A nanobody against the sigma factor SigD

The starting design is a 124-residue nanobody that sits against a mostly helical surface of RNA polymerase sigma factor SigD from Nocardiaceae.

Target sequence: MTKLQRPDALDGLEVAARHGGAASKARLYCAVRPLAVRRARVELEPHAAELVADAVCRSVVNSVPGRAASDGSLVRLVHSTTRRLIDRTDSKSRIGLPAEIEALPERLREVLIMRLIVGLDVDDTAVVLGRTHAQVLVEQHRALATLSAVAAAAAS

Starting design: QVQLVESGGGMVQPGGSLRLSCAASGFTDNIIFMSWVRRAPGKGPEWVSTILLNDGVTSYADSVKGRFTISRDNAKNTLYLQMNSLKPEDTALYYCTALDLVYTSSGLVLTSYWGQGTQVTVSS

The two are predicted to dock like this:
């Protein structure tokens, strides 16, 4: 799994895209897209997830000229936009999670999705979920302990 | 094809130390974490420790915190478990595991890989 860049990498690409031409906007698009597609694939079949990811990228890139410093981190906008577009997607396009992940308490599942499936670092996960750095670490620990115990039981 | 091979187990007196190794091969880019799990005689599996492959963040079971250290040598594809201050209750078969989360057309699939285990015995 390719490691994702930190939020300051996205923020730098945002600045460049605000003042630059097509190349700068394409770089932002390419940095946003993996985040959106990985998140969408959690709930949507592949074709629908790709459509959502492209729509997220267009929305985020188009919003850049109107953003102020007070609007917060770009990763939060990517996440909120992705969720909004997933929620508007036809229920026929929806898929289920693995039973082990679906059975986790919601707070643990959310951290697992962001940290391990989307690939955000701890600080970005905290920003996106409205948690502290410490809460993310604790919740990640509990999610991993649960998954490892379930996997161990199934293998025996 | 993912293969995991543990080594380094053995007999040791209480208070002693051992270092377990897990040689990994056949990894895809989809492996998200590696763990140590142990199975004591007559008991079910117990999670010991996990390391995330993306950023190296580690987690430990309360029963081993401060005594055990998980680490990884990326160049050698080798996972380690340094076990210090060993107690009789640490006696178990220790397994190296890796968890793969794979995107398919039907959704996400969780796949785990396991080694054969290495025996650790702590006794006088």

All structures and binding changes here come from a model's prediction of each variant's interface, not from measurement. Numbering is sequential along each chain and follows no antibody scheme.

The binder's CDR1 and CDR2 loops cover target Leu116 and Leu144, with binder Asp55 forming a salt bridge to target Arg115. CDR3 reaches target Arg41, Pro98 and Ile117, while framework residues, including Trp47 and Trp114, lie along the target helix from His141 to Ala155. This is the first baseline.

The first design, L99V+S112M, changes CDR3 residues that only graze target Leu147 and Ala151, respectively. Predicted binding stays put. Met112 settles against Ala151 while Val99 has no lasting contact, and neither mutation is kept.

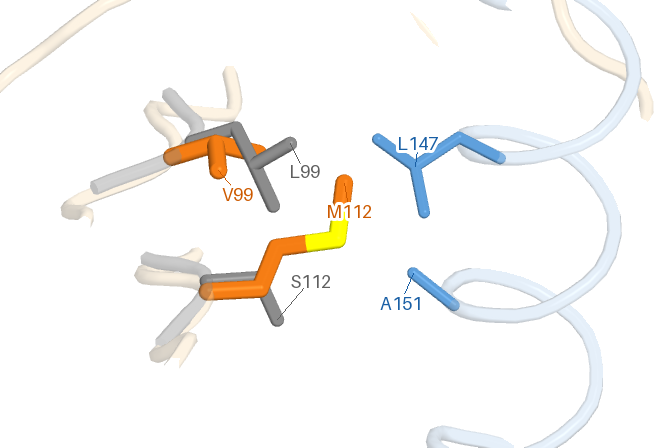
L99V+S112M beside target Leu147 and Ala151, with old side chains gray, new ones orange and target residues blue. These views use one predicted model apiece and draw its polar contacts as dashes; the text follows the consensus of the predictions, so the two can differ.

Y103F removes the hydroxyl from a CDR3 tyrosine resting on target Arg41. Following this mutation, the binder is predicted to bind more strongly. Phe103 touches target Arg38 and Ile117 as well as Arg41, so a plain ring probably suits this patch of isoleucine and arginine carbon chains. Y103F enters the baseline.

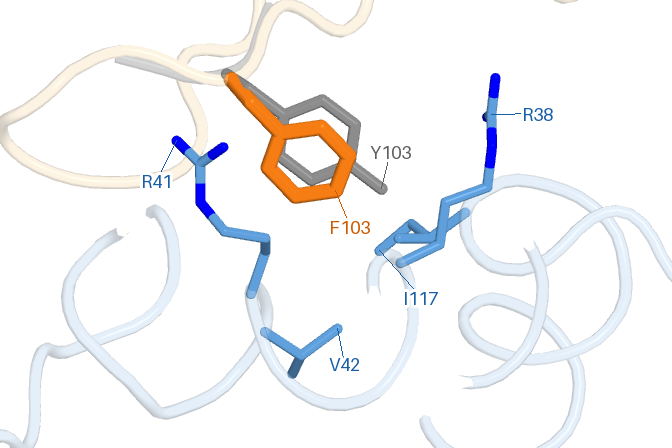
Y103F among target Arg38, Arg41, Val42 and Ile117.

F103M+T104L replaces that ring and its neighbor, whose backbone hydrogen-bonds to target Arg41. For predicted binding, the pair is detrimental. Leu104 keeps the backbone bond, but Met103 reaches only Arg41. The lost packing may be responsible, though the two mutations are not separated.

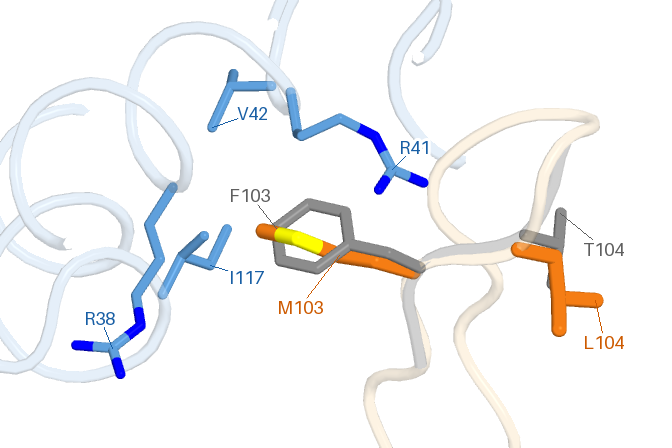
F103M+T104L with target Arg38, Arg41, Val42 and Ile117.

L52D puts a charge in CDR2 where leucine lies against target Leu116. Given this mutation, the binder is predicted to bind worse. Asp52 hardly reaches Leu116, and binder Leu110 loses contact with target Ile101 and Leu147. A short carboxylate is presumably a poor partner for a hydrophobic surface.

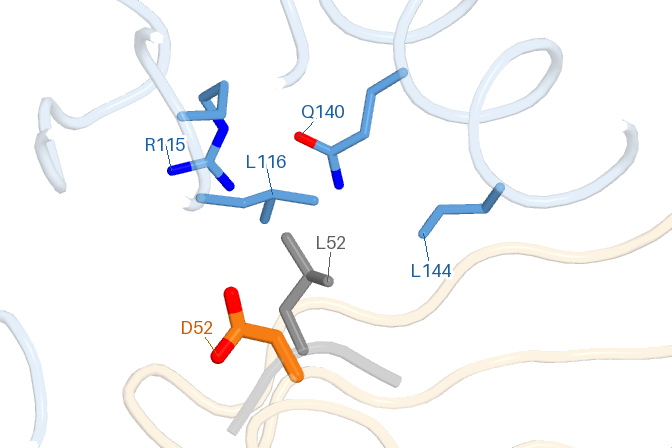
L52D near target Arg115, Leu116, Gln140 and Leu144.

S105M+S106M enlarges two CDR3 serines, the first skimming target Arg41 and Pro46, the second Ile95. Modelled binding stays about level. Met105 leans on Pro46, Met106 finds no stable partner, and a backbone hydrogen bond from binder Tyr60 to target His141 disappears. Extra bulk seems to offer little here, and the baseline stands.

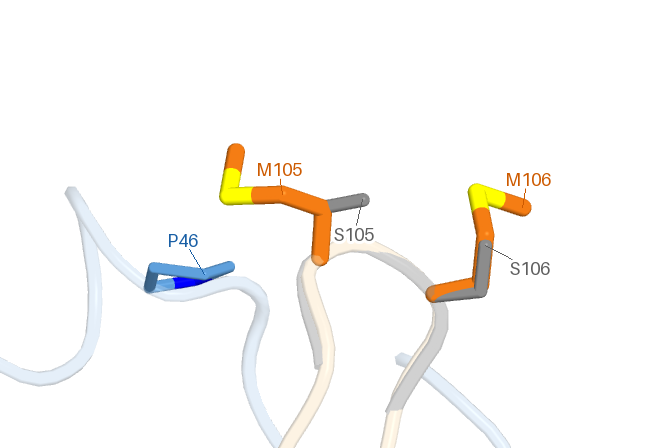
S105M+S106M beside target Pro46.

N54R+D55E alters CDR2, where Asn54 brushes target Arg115 and Gly119 and Asp55 makes the salt bridge. Following these mutations, the binder is expected to bind about as strongly as before. Arg54 remains peripheral and Glu55 still pairs with Arg115, suggesting that either acid can serve. Neither mutation is carried forward.

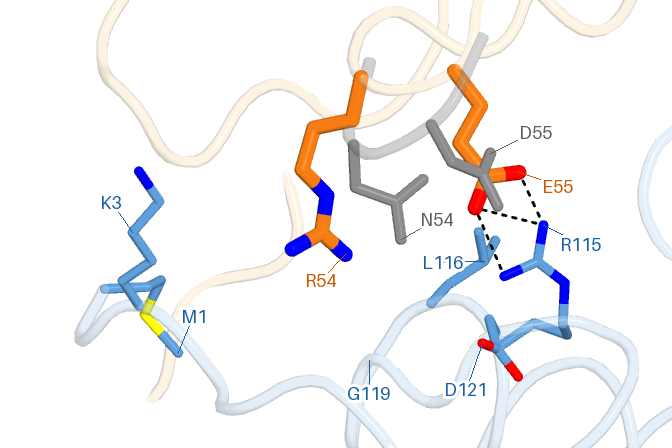
N54R+D55E near target Arg115, Leu116, Gly119 and Asp121.

I32V+S105D trims a CDR1 residue lying on target Leu116 and makes position 105, at the fringe of target Arg41 and Pro46, acidic. For computed binding, the combination is beneficial. Val32 keeps its Leu116 contact and Asp105 only grazes Pro46, so the contacts do not explain the gain. Both join the baseline.

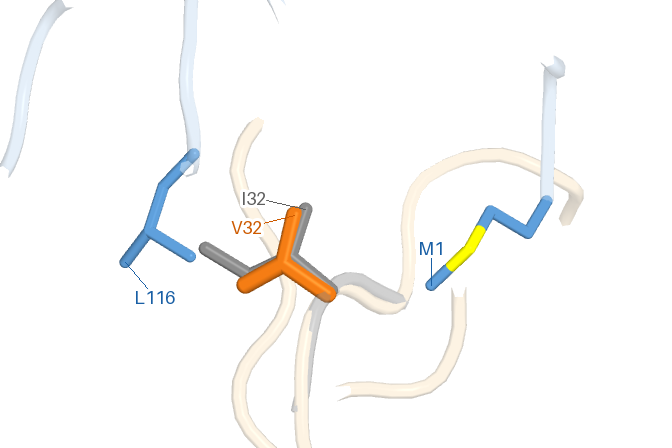
I32V with target Met1 and Leu116.

S59Y+F103Y enlarges a CDR2 serine lightly touching target His141 and Leu144, and returns the hydroxyl to the ring on target Arg38, Arg41 and Ile117. With this pair, the binder is expected to bind far worse. Tyr59 hydrogen-bonds to target Gln140 and rests against it and Leu144, but Tyr103 keeps only Arg41, and binder Thr104 loses its backbone bond. Reversing Y103F probably accounts for part of the drop, and Tyr59 may contribute despite its new contacts.

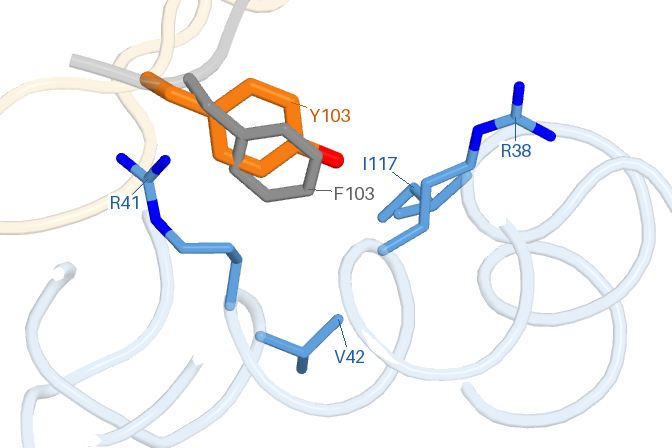
F103Y among target Arg38, Arg41, Val42 and Ile117.

F103Y+T104Q combines the same ring change with replacement of the threonine bonded to target Arg41. Predicted binding goes down. Gln104 preserves the backbone bond, and Tyr103 hydrogen-bonds to the backbone of target Arg38 but packs only against Arg41. The added bond apparently cannot replace phenylalanine's broader packing.

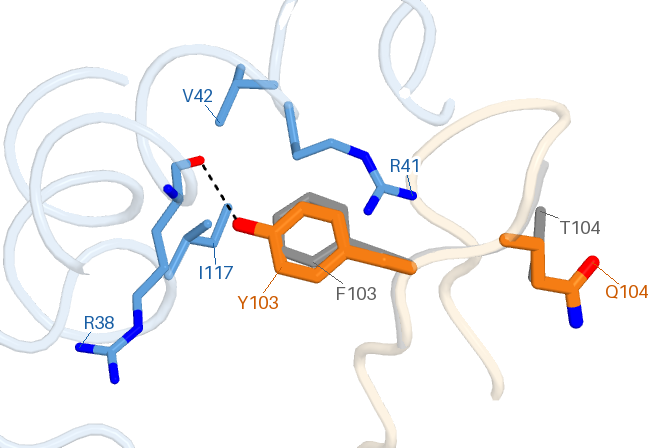
F103Y+T104Q with target Arg38, Arg41, Val42 and Ile117.

D29I+F103L changes a CDR1 aspartate that skims target Met1 and makes the side chain in the Arg41 patch aliphatic. Following these mutations, the binder is predicted to bind more weakly. Ile29 has no lasting contact, while Leu103 keeps all the ring's partners and adds target Val42. The contacts leave the loss unexplained: a flat ring may fit better, or D29I may carry a cost.

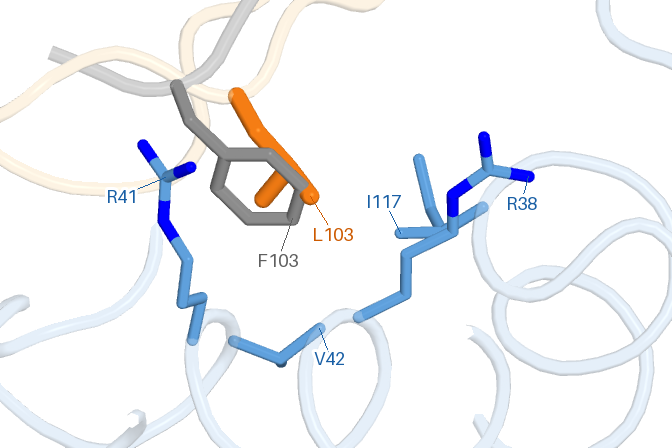
F103L among target Arg38, Arg41, Val42 and Ile117.

L52I+L110W changes the CDR2 leucine on target Leu116 and a CDR3 leucine on target Pro98 and Ile101. For modelled binding, the pair is neutral. Ile52 adds target Arg115, Gln140 and Leu144, and Trp110 adds Leu116, Ile117 and Leu147. More contact need not mean a better interface, and the baseline keeps both leucines.

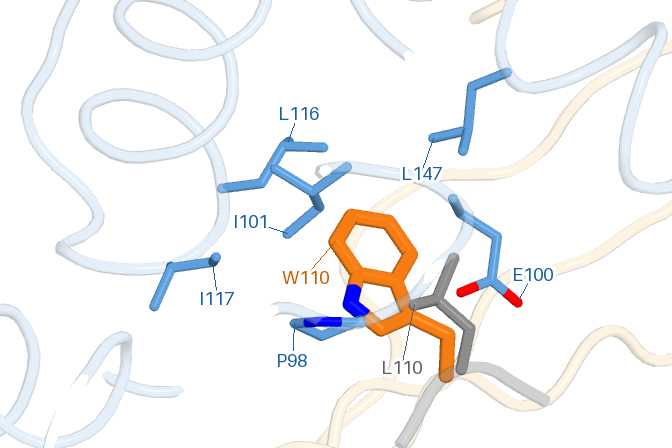
L110W with target Pro98, Ile101, Leu116, Ile117 and Leu147.

T50V+S59T alters CDR2, where Thr50 rests on target Leu144 and Ser59 brushes His141 and Leu144. Given these mutations, the binder is predicted to bind no differently. Both new residues lie against Leu144, and Thr59 hydrogen-bonds to His141. These positions seem to tolerate small substitutions, but neither is retained.

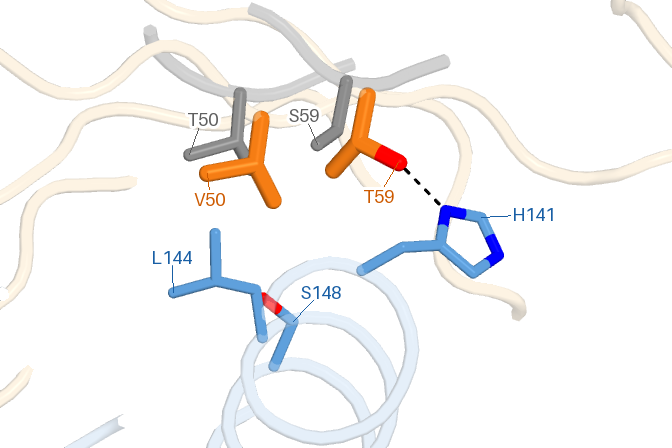
T50V+S59T beside target His141, Leu144 and Ser148.

F33L+L53V shrinks a CDR1 ring spanning target Leu116 and Leu144, along with a CDR2 leucine that has no stable partner. Computed binding goes up. Leu33 keeps only Leu116, Val53 stays free of the target, and binder Leu101 gains contact with target Leu116 and Ile117. A smaller residue at 33 may let CDR3 settle closer, although neither mutation is tested alone. Both enter the baseline.

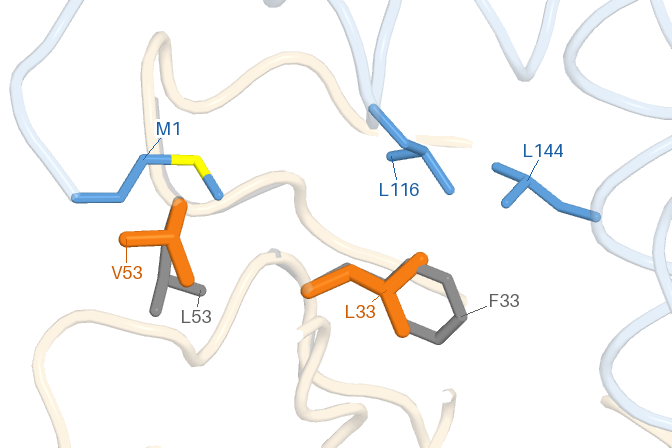
F33L+L53V near target Met1, Leu116 and Leu144.

D55Q removes the charge that pairs with target Arg115. Following this mutation, the binder is predicted to bind far more weakly. Gln55 hydrogen-bonds to the Arg115 backbone, but the salt bridge is gone. Since the design with glutamate here holds level, the negative charge is probably what matters.

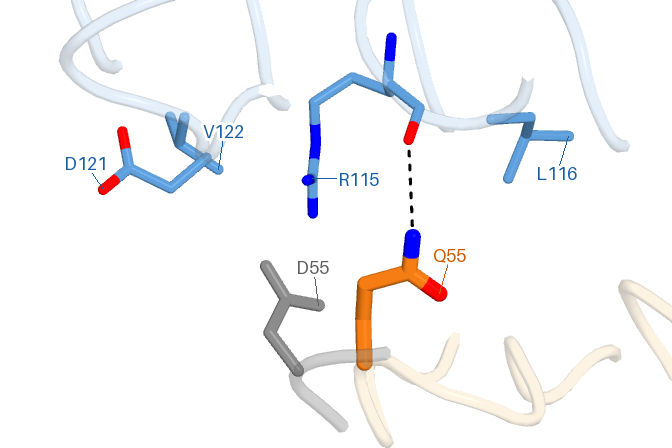
D55Q with target Arg115, Leu116, Asp121 and Val122.

V102A+L108I changes a CDR3 valine with no lasting contact and a leucine lying on target Pro98 and Ile117. For predicted binding, the pair is beneficial. Ala102 remains out of contact and Ile108 keeps the same partners, so the cause is unclear. Both are kept.

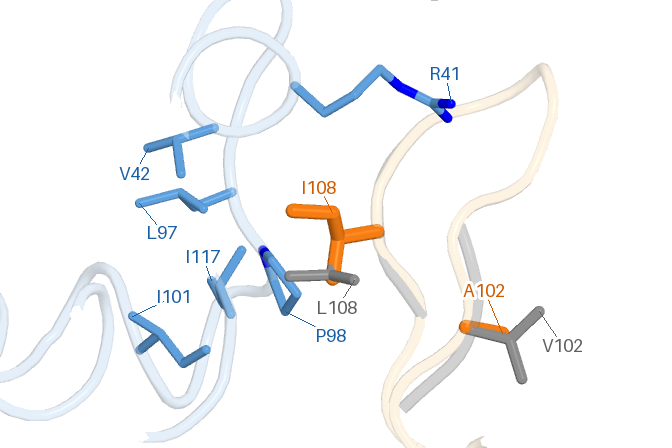
V102A+L108I near target Arg41, Val42, Pro98, Ile101 and Ile117.

The best design overall carries I32V+F33L+L53V+V102A+Y103F+S105D+L108I. It is predicted to bind far better than the start, with a confidently modelled interface.

Final design: QVQLVESGGGMVQPGGSLRLSCAASGFTDNIVLMSWVRRAPGKGPEWVSTILVNDGVTSYADSVKGRFTISRDNAKNTLYLQMNSLKPEDTALYYCTALDLAFTDSGIVLTSYWGQGTQVTVSS

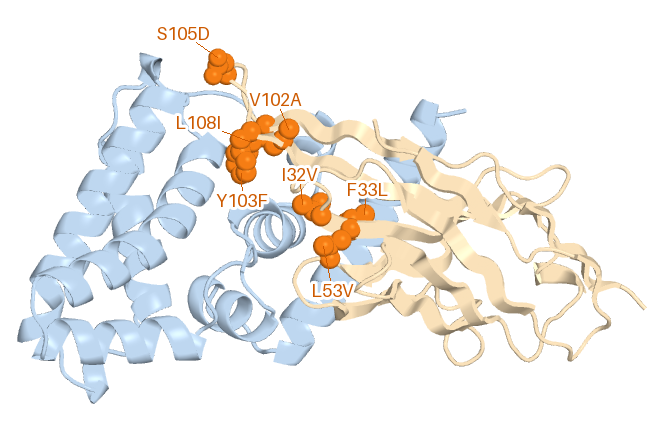
The final complex, with the target pale blue, the binder pale orange and side chains that differ from the start as orange spheres.

Against this target, the predictions most clearly favor an acid at binder position 55 to pair with target Arg115, and phenylalanine at 103 against target Arg38, Arg41 and Ile117. They also favor a design with medium-sized aliphatic residues over the hydrophobic surface: binder Val32, Leu33, Leu52 and Leu101 around target Leu116, and binder Ile108 and Leu110 around target Pro98. Binder position 104 bonds through its backbone, while Trp47 and Trp114, never varied, line the target's last helix.

The predictions argue against neutralizing position 55, placing aspartate at 52 or replacing Phe103, and they give no reason to add bulk at 105, 106, 110 or 112 simply to make more contact.